Reading a Minibinder's Interface with NrdR, One Variant at a Time

The target is the transcriptional repressor NrdR from Cupriavidus necator.

Target sequence: MKCPFCGHSNTQVLDTRMSEDGDAVRRRRRCEACDRRFTTYERIELFFPAIVKKNGSRVDYTRAKLKDSMRLALRKRPVSAEAIDEAITRIEEKLLALGEKEIPSSQVGELVMRELRKLDKIAYIRFASVYRSFEDVSEFRDVLDEFAASTPRKG

Starting binder sequence: SDDEEVIEKILELLIEMFENGKGSVKELIKFLRKAVKKYSISDEFIKKLKEKLREEAKKTPDEEFADFLYDAALVLSIYMFEF

Co-folded model of the target and the binder:
Amino acid sequence: MKCPFCGHSNTQVLDTRMSEDGDAVRRRRRCEACDRRFTTYERIELFFPAIVKKNGSRVDYTRAKLKDSMRLALRKRPVSAEAIDEAITRIEEKLLALGEKEIPSSQVGELVMRELRKLDKIAYIRFASVYRSFEDVSEFRDVLDEFAASTPRKG
Amino acid sequence: SDDEEVIEKILELLIEMFENGKGSVKELIKFLRKAVKKYSISDEFIKKLKEKLREEAKKTPDEEFADFLYDAALVLSIYMFEF
Repeated sequence: MKCPFCGHSNTQVLDTRMSEDGDAVRRRRRCEACDRRFTTYERIELFFPAIVKKNGSRVDYTRAKLKDSMRLALRKRPVSAEAIDEAITRIEEKLLALGEKEIPSSQVGELVMRELRKLDKIAYIRFASVYRSFEDVSEFRDVLDEFAASTPRKG
Repeated sequence: SDDEEVIEKILELLIEMFENGKGSVKELIKFLRKAVKKYSISDEFIKKLKEKLREEAKKTPDEEFADFLYDAALVLSIYMFEF
């Protein structure tokens, strides 16, 4: 570990402790060159797959974005914040279990719909109806019909 | 900035839609899909727009208008910017 004060490449670990939540290792370190002390933290880095949108762009998965979307879908519905968090945890477990570097956004949407169906049927219907309208093949045909509609027709 | 000008224009159009009785979720989806394509809207733009919609929804005493703005936020959340 490089010393933040003098740049020396070797530092000695003096103390190692686990955080209260068990999610980080706190280490007290001393530089072998300048003798200054500092603290480092080591965390498990969970590698969620990147989300590939339909336009081909890649975005990072974040819990906050998923939670925001589910809270909007469940607005005014009788579903506790705990139930929402538990549902998100189940989605994250499935994302991690895939072991993929990236997944299509549609796969995340399907996981969300599965959880919403368990939580509240009305929220599920709202989410699914919006989701399907963006994937509707008839939108593509409507665009094609617009180009064709420049020529008048007699019945 | 150009983003704020476009956001205000989109908000004005949404208000007009609601006032003219065209505030159904189906009409919202149709409008927002076209707006996203027309303006080549980025994820950062959508985040700003959602923030603005929520701000306006909190200000208004009209519960139906607030519901409409939150529905718009949900539509934006689903397809362009939250997954």

Every structure and binding outcome here is a computer prediction, estimated from modelled interfaces, and nothing has been measured.

The opening variant carries V25L/F81W. It ranks better than the starting design in predicted binding and becomes the running best. Binder V25, on helix 2, hardly meets the target's V130, while L25 rests firmly against it. F81, near the end of helix 4, only grazes target K53 and K65. W81 reaches I51, Y61, K65, L66 and V108, and adds a hydrogen bond to S69. The larger aromatic ring probably helps by covering more of the target's nonpolar surface, though the two substitutions were not tested apart.

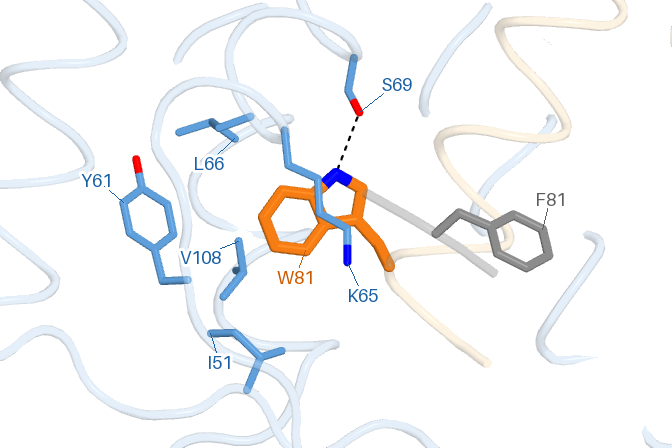
F81W in close-up, with the old side chain gray, the new one orange, and target residues I51, Y61, K65, L66, S69 and V108 blue. These views use one predicted model apiece and draw its polar contacts as dashes; the description keeps to bonds found in a majority of the models.

R33F/L74W comes next, and it scores far below the running best, which stays as it was. On helix 2, binder F33 keeps R33's contact with target F134 and adds V137. On helix 4, L74 sits against target L72 and A73; W74 holds both and spreads to R126, F127 and V130. Yet neighboring binder residues A73, V75 and S77 lose their contacts with L72, V130 and S69. A plausible reading is that the bulky tryptophan crowds its surroundings, but R33F may share the blame.

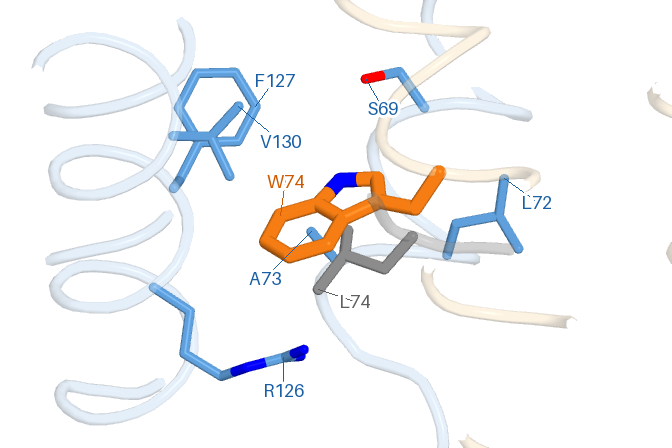
L74W in close-up, with target residues S69, L72, A73, R126, F127 and V130.

The R54K/Y70Q/V75Y variant leaves computed binding about level, so it is not carried forward. Binder K54, on helix 3, keeps the salt bridge to target D68 and the contact with L72, as expected when one positive side chain replaces another. On helix 4, Q70 still lies against target R75, and Y75 still covers V130 and F134. Binder D67 loses its salt bridge to K76, while D71 gains one to R75.

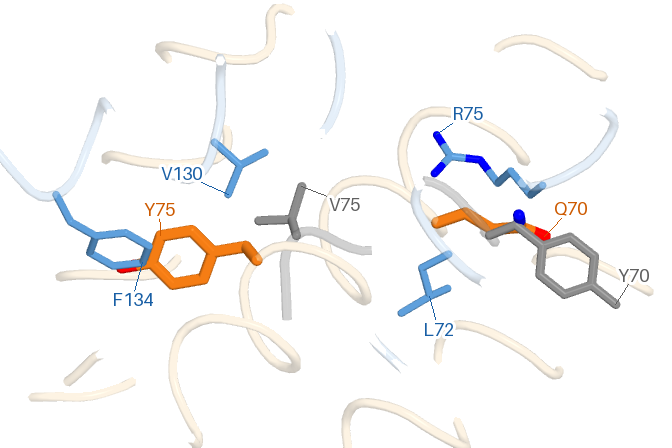
V75Y and Y70Q in close-up, with target residues L72, R75, V130 and F134.

With R33F/L74K, predicted binding drops by a large margin, and the running best stands. Binder F33 gives up target F134 for V137. K74 holds on to L72 but loses A73, and its positive charge ends up close to the target's R126. That repulsion, in a spot where leucine meets nonpolar side chains, is a likely cost. Since R33F is present here too, the fault can't be pinned on position 74 alone.

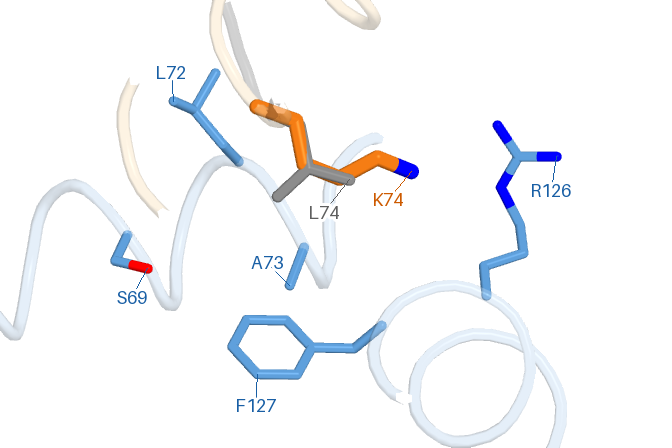
L74K in close-up, with target residues S69, L72, A73, R126 and F127.

Y70E/I78Y, both on helix 4, makes a far poorer predicted binder, and it is set aside. E70 actually gains a salt bridge to target R75 while still lying against it. I78 nestles among the target's F127, V130, Y131 and F134; Y78 touches all of these but F127. The larger, more polar tyrosine may suit this greasy patch less well, and the new salt bridge evidently doesn't make up the difference.

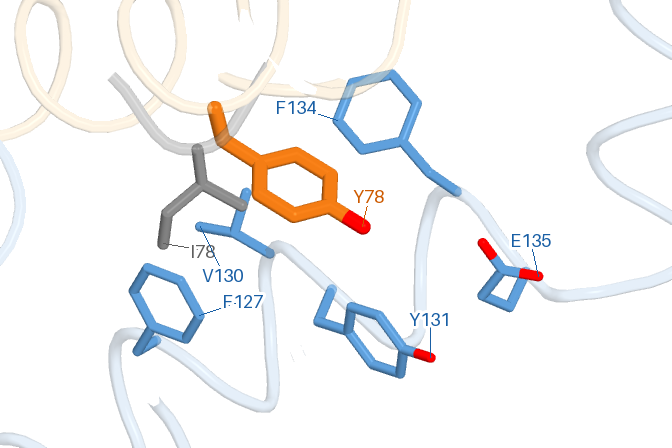
I78Y in close-up, with target residues F127, V130, Y131, F134 and E135.

In K50R/D71E, each substitution keeps the sign of the charge. The variant ranks worse by prediction, so the running best is unchanged. Binder R50, on helix 3, preserves the salt bridge to target D68. On helix 4, D71 pairs with the target's R126, but E71 makes no lasting contact. Glutamate is longer than aspartate, and that small difference in reach may be enough to lose the pairing. Binder S77 and M80 also lose their contacts with S69 and K65.

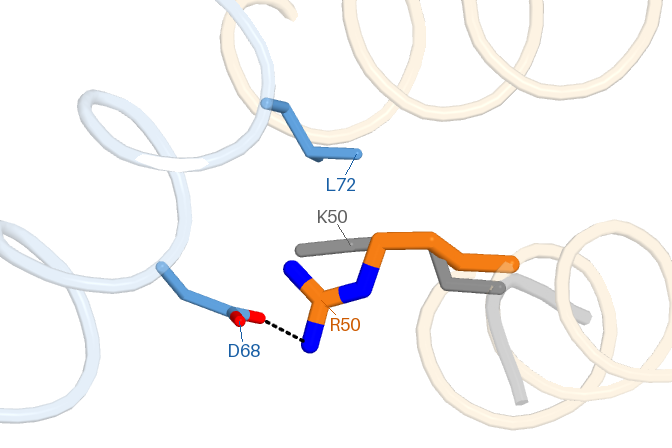
K50R in close-up, with target residues D68 and L72.

The I29W/I78Y variant scores far below the running best and goes no further. On helix 2, I29 touches target V130, S133 and F134, whereas W29 keeps only F134. Y78 retains all four of I78's partners, so lost contact at that position can't explain the result. Tyrosine's extra bulk and polarity remain possible reasons. Elsewhere, binder R33 lets go of F134, and E82 loses its salt bridge to K54.

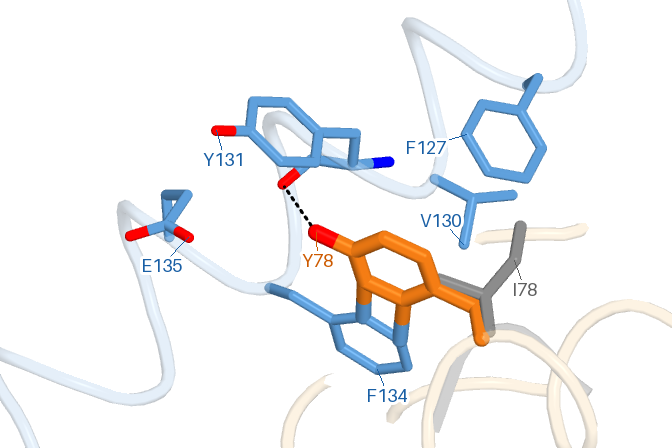
I78Y in close-up, with target residues F127, V130, Y131, F134 and E135.

D67Q/I78Y/F83S is expected to diminish binding strongly, and the running best holds. Binder D67 bridges target R75 and K76; the neutral Q67 has one hydrogen bond to R75. Y78 loses F127. At the binder's tail, F83 rests on K54 and F134 and makes a backbone hydrogen bond to N55, all of which S83 gives up. Swapping a charge for a neutral group and a ring for a tiny polar side chain plausibly weakens both ends of the contact, but the shares can't be separated.

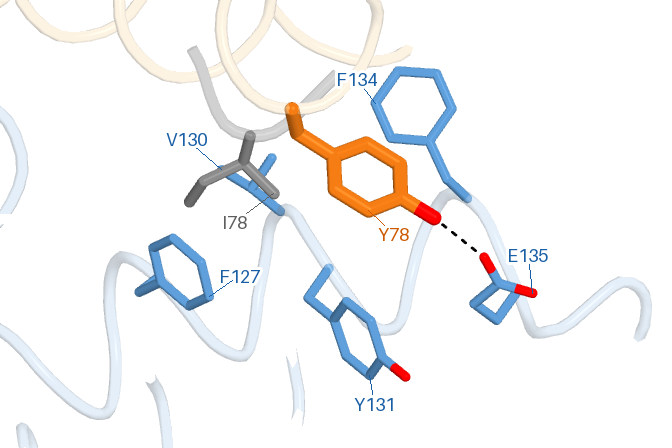
I78Y in close-up, with target residues F127, V130, Y131, F134 and E135.

The variant I29F/E63L/A66G is a poorer predicted binder and is not kept. F29 stays with target S133 and F134 but loses V130. On helix 4, E63 has a salt bridge to the target's K76, and L63 has no steady partner. G66 drops what was only a faint touch on R75. Losing the negative charge opposite a lysine is the simplest suspect, though the new phenylalanine could matter as well.

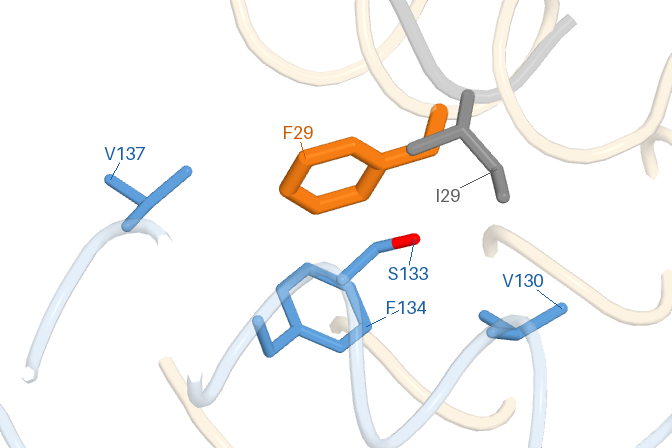
I29F in close-up, with target residues V130, S133, F134 and V137.

For D43F/Y70N/I78L, computed binding goes down sharply, and the running best remains. Binder D43, on helix 3, pairs with target K53, while F43 merely brushes it, trading a salt bridge for an uncharged ring. N70 keeps R75 and adds L72. L78 holds F127 and V130 but loses Y131 and F134. Binder D67 also loses its bridge to K76, and no single substitution can be singled out.

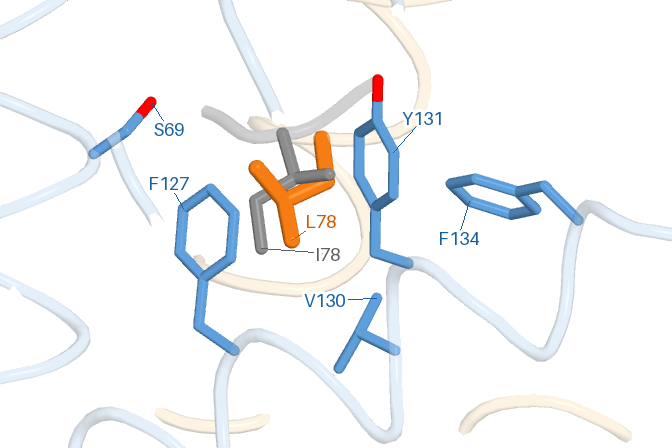
I78L in close-up, with target residues S69, F127, V130, Y131 and F134.

R54K/E82V ranks better in the predictions and becomes the running best. K54 again keeps R54's salt bridge to target D68 and its contact with L72. Near the end of helix 4, E82 has a salt bridge to the target's K54 and a hydrogen bond to S105. V82 gives up both but keeps the backbone pairing with K54, still touches Y131, and now also meets K54's side chain and F134. A nonpolar side chain may simply suit the neighboring aromatic rings better than a charged one.

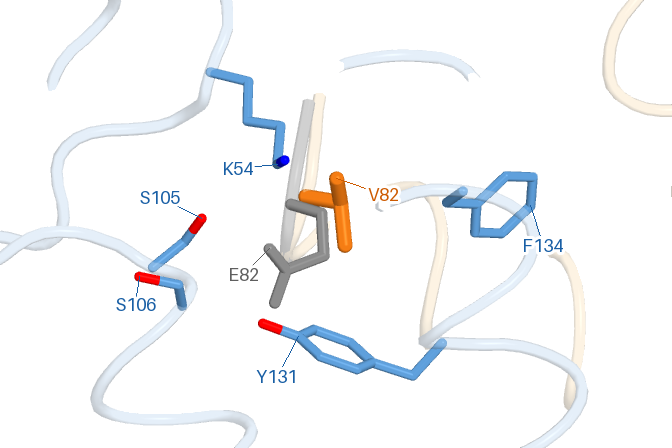
E82V in close-up, with target residues K54, S105, S106, Y131 and F134.

R33S/S77A/I78V comes out about even with the running best and isn't carried forward. S33 still touches target F134 but loses a hydrogen bond to the backbone of S133. A77, on helix 4, stays against S69 without S77's hydrogen bond to D68. V78 keeps F127, V130 and Y131, losing only F134. Valine is slightly smaller than isoleucine but just as nonpolar, which may be why the patch accepts it.

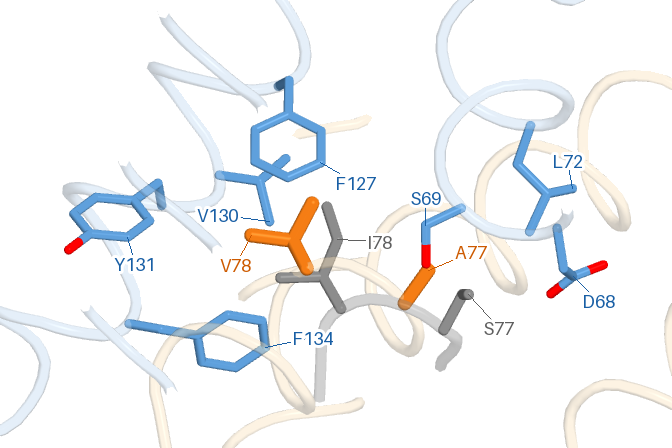
I78V and S77A in close-up, with target residues D68, S69, L72, F127, V130, Y131 and F134.

R33Y/Y79K/F83I also leaves predicted binding roughly where it was, so the running best stays. The contacts would suggest otherwise: Y33 finds no steady partner, K79 leaves target F134 for a glancing touch on K53, and I83 only skims residues that F83 held firmly. Binder S77 gains hydrogen bonds to S69, but whether that compensates is unclear.

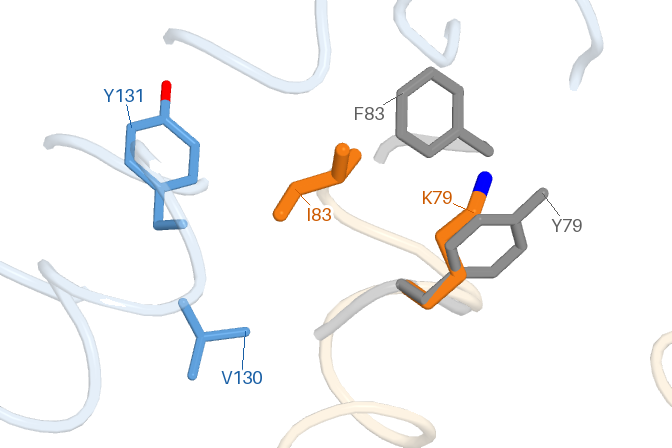
F83I and Y79K in close-up, with the old binder laid onto the new pose and target residues V130 and Y131.

The I29T/R33S/M80L variant is predicted to boost binding and becomes the running best. T29 keeps target S133 and F134 but not V130. S33 keeps F134 without the hydrogen bond to S133's backbone. On helix 4, L80 loses M80's backbone hydrogen bond to K53. In return, binder S77 gains hydrogen bonds to S69, and L25 reaches R126. These exchanges don't clearly account for the improvement.

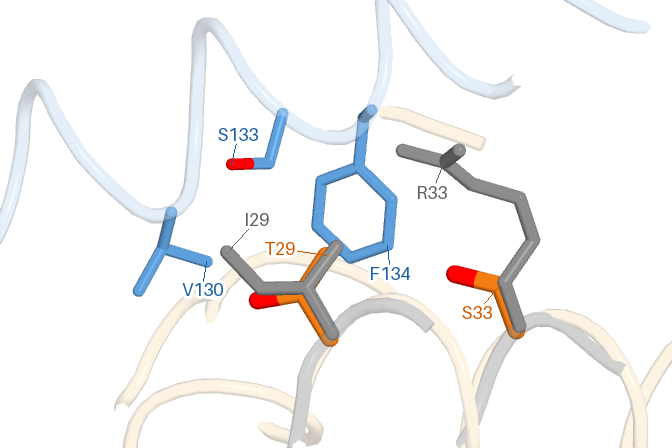
I29T and R33S in close-up, with the old binder laid onto the new pose and target residues V130, S133 and F134.

K34R/S77A/I78L scores about level with the running best, which is retained. Position 34, on helix 2, has no steady target contact before or after. A77 stays against target S69 but loses S77's hydrogen bonds to D68 and S69. L78 keeps F127 and V130 and loses F134. As leucine is as nonpolar as isoleucine and similar in size, a modest effect there is plausible.

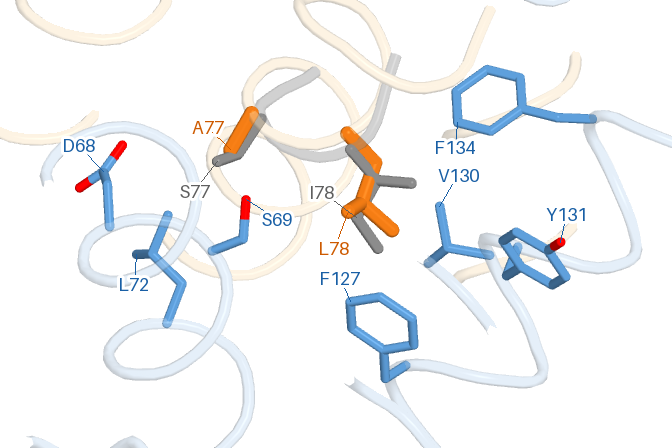
I78L and S77A in close-up, with target residues D68, S69, L72, F127, V130, Y131 and F134.

K26R/A73L makes no real difference to computed binding and is not adopted. On helix 2, R26 skims target S129 and S133 just as K26 does, with the same positive charge. On helix 4, L73 rests on L72, as A73 does. Binder K54 loses its contacts with D68 and L72, a loss the prediction doesn't visibly penalize.

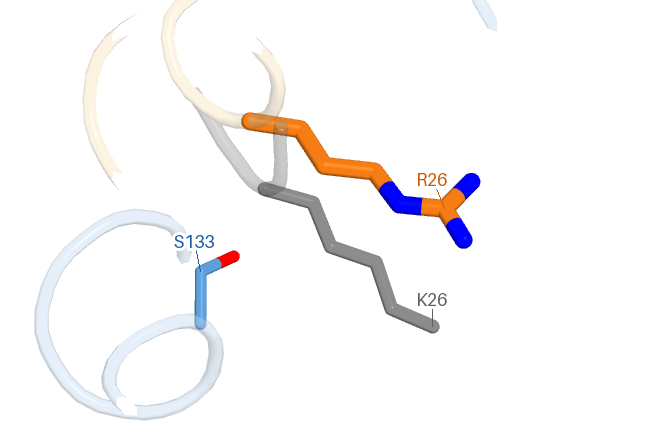
K26R in close-up, with target residue S133.

The best design overall is therefore the one that combines V25L/F81W, R54K/E82V and I29T/R33S/M80L. It ranks far better than the starting design, with a confidently modelled interface.

Best binder sequence: SDDEEVIEKILELLIEMFENGKGSLKELTKFLSKAVKKYSISDEFIKKLKEKLKEEAKKTPDEEFADFLYDAALVLSIYLWVF

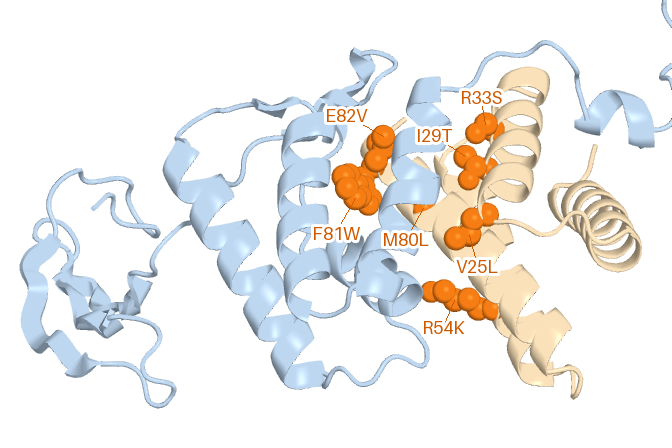
The whole final complex, with the target pale blue, the binder pale orange, and side chains that differ from the start shown as orange spheres.

What do the predictions favor against this target? At the center, binder position 78 wants a compact nonpolar side chain facing F127 and V130. Isoleucine serves well, and valine and leucine can hold level, although leucine also appears in one much weaker combination. Tyrosine is best avoided: all three variants carrying it fall far behind, each with different companions. Leucine at 74 suits L72, A73 and V130; tryptophan and lysine both fare badly there, though always alongside R33F.

Around that core, the target's positive charges call for acids: D43 for K53, E63 for K76, D67 for R75 and K76, and D71 for R126. Every variant that alters one of them ranks worse, even the one with glutamate at 71, but always with other substitutions present. Facing the target's D68, positions 50 and 54 want a positive side chain.

Toward the end of helix 4, tryptophan at 81 and valine at 82 are favored, the first arriving with V25L and the second with R54K. On helix 2, leucine at 25 and small side chains at 29 and 33 appear in the best design, while large aromatics at 29, and phenylalanine at 33, occur only in variants that lose ground. In short, the predictions favor nonpolar side chains of fitting size at the center, acids opposite the lysines and arginines, and caution with bulk.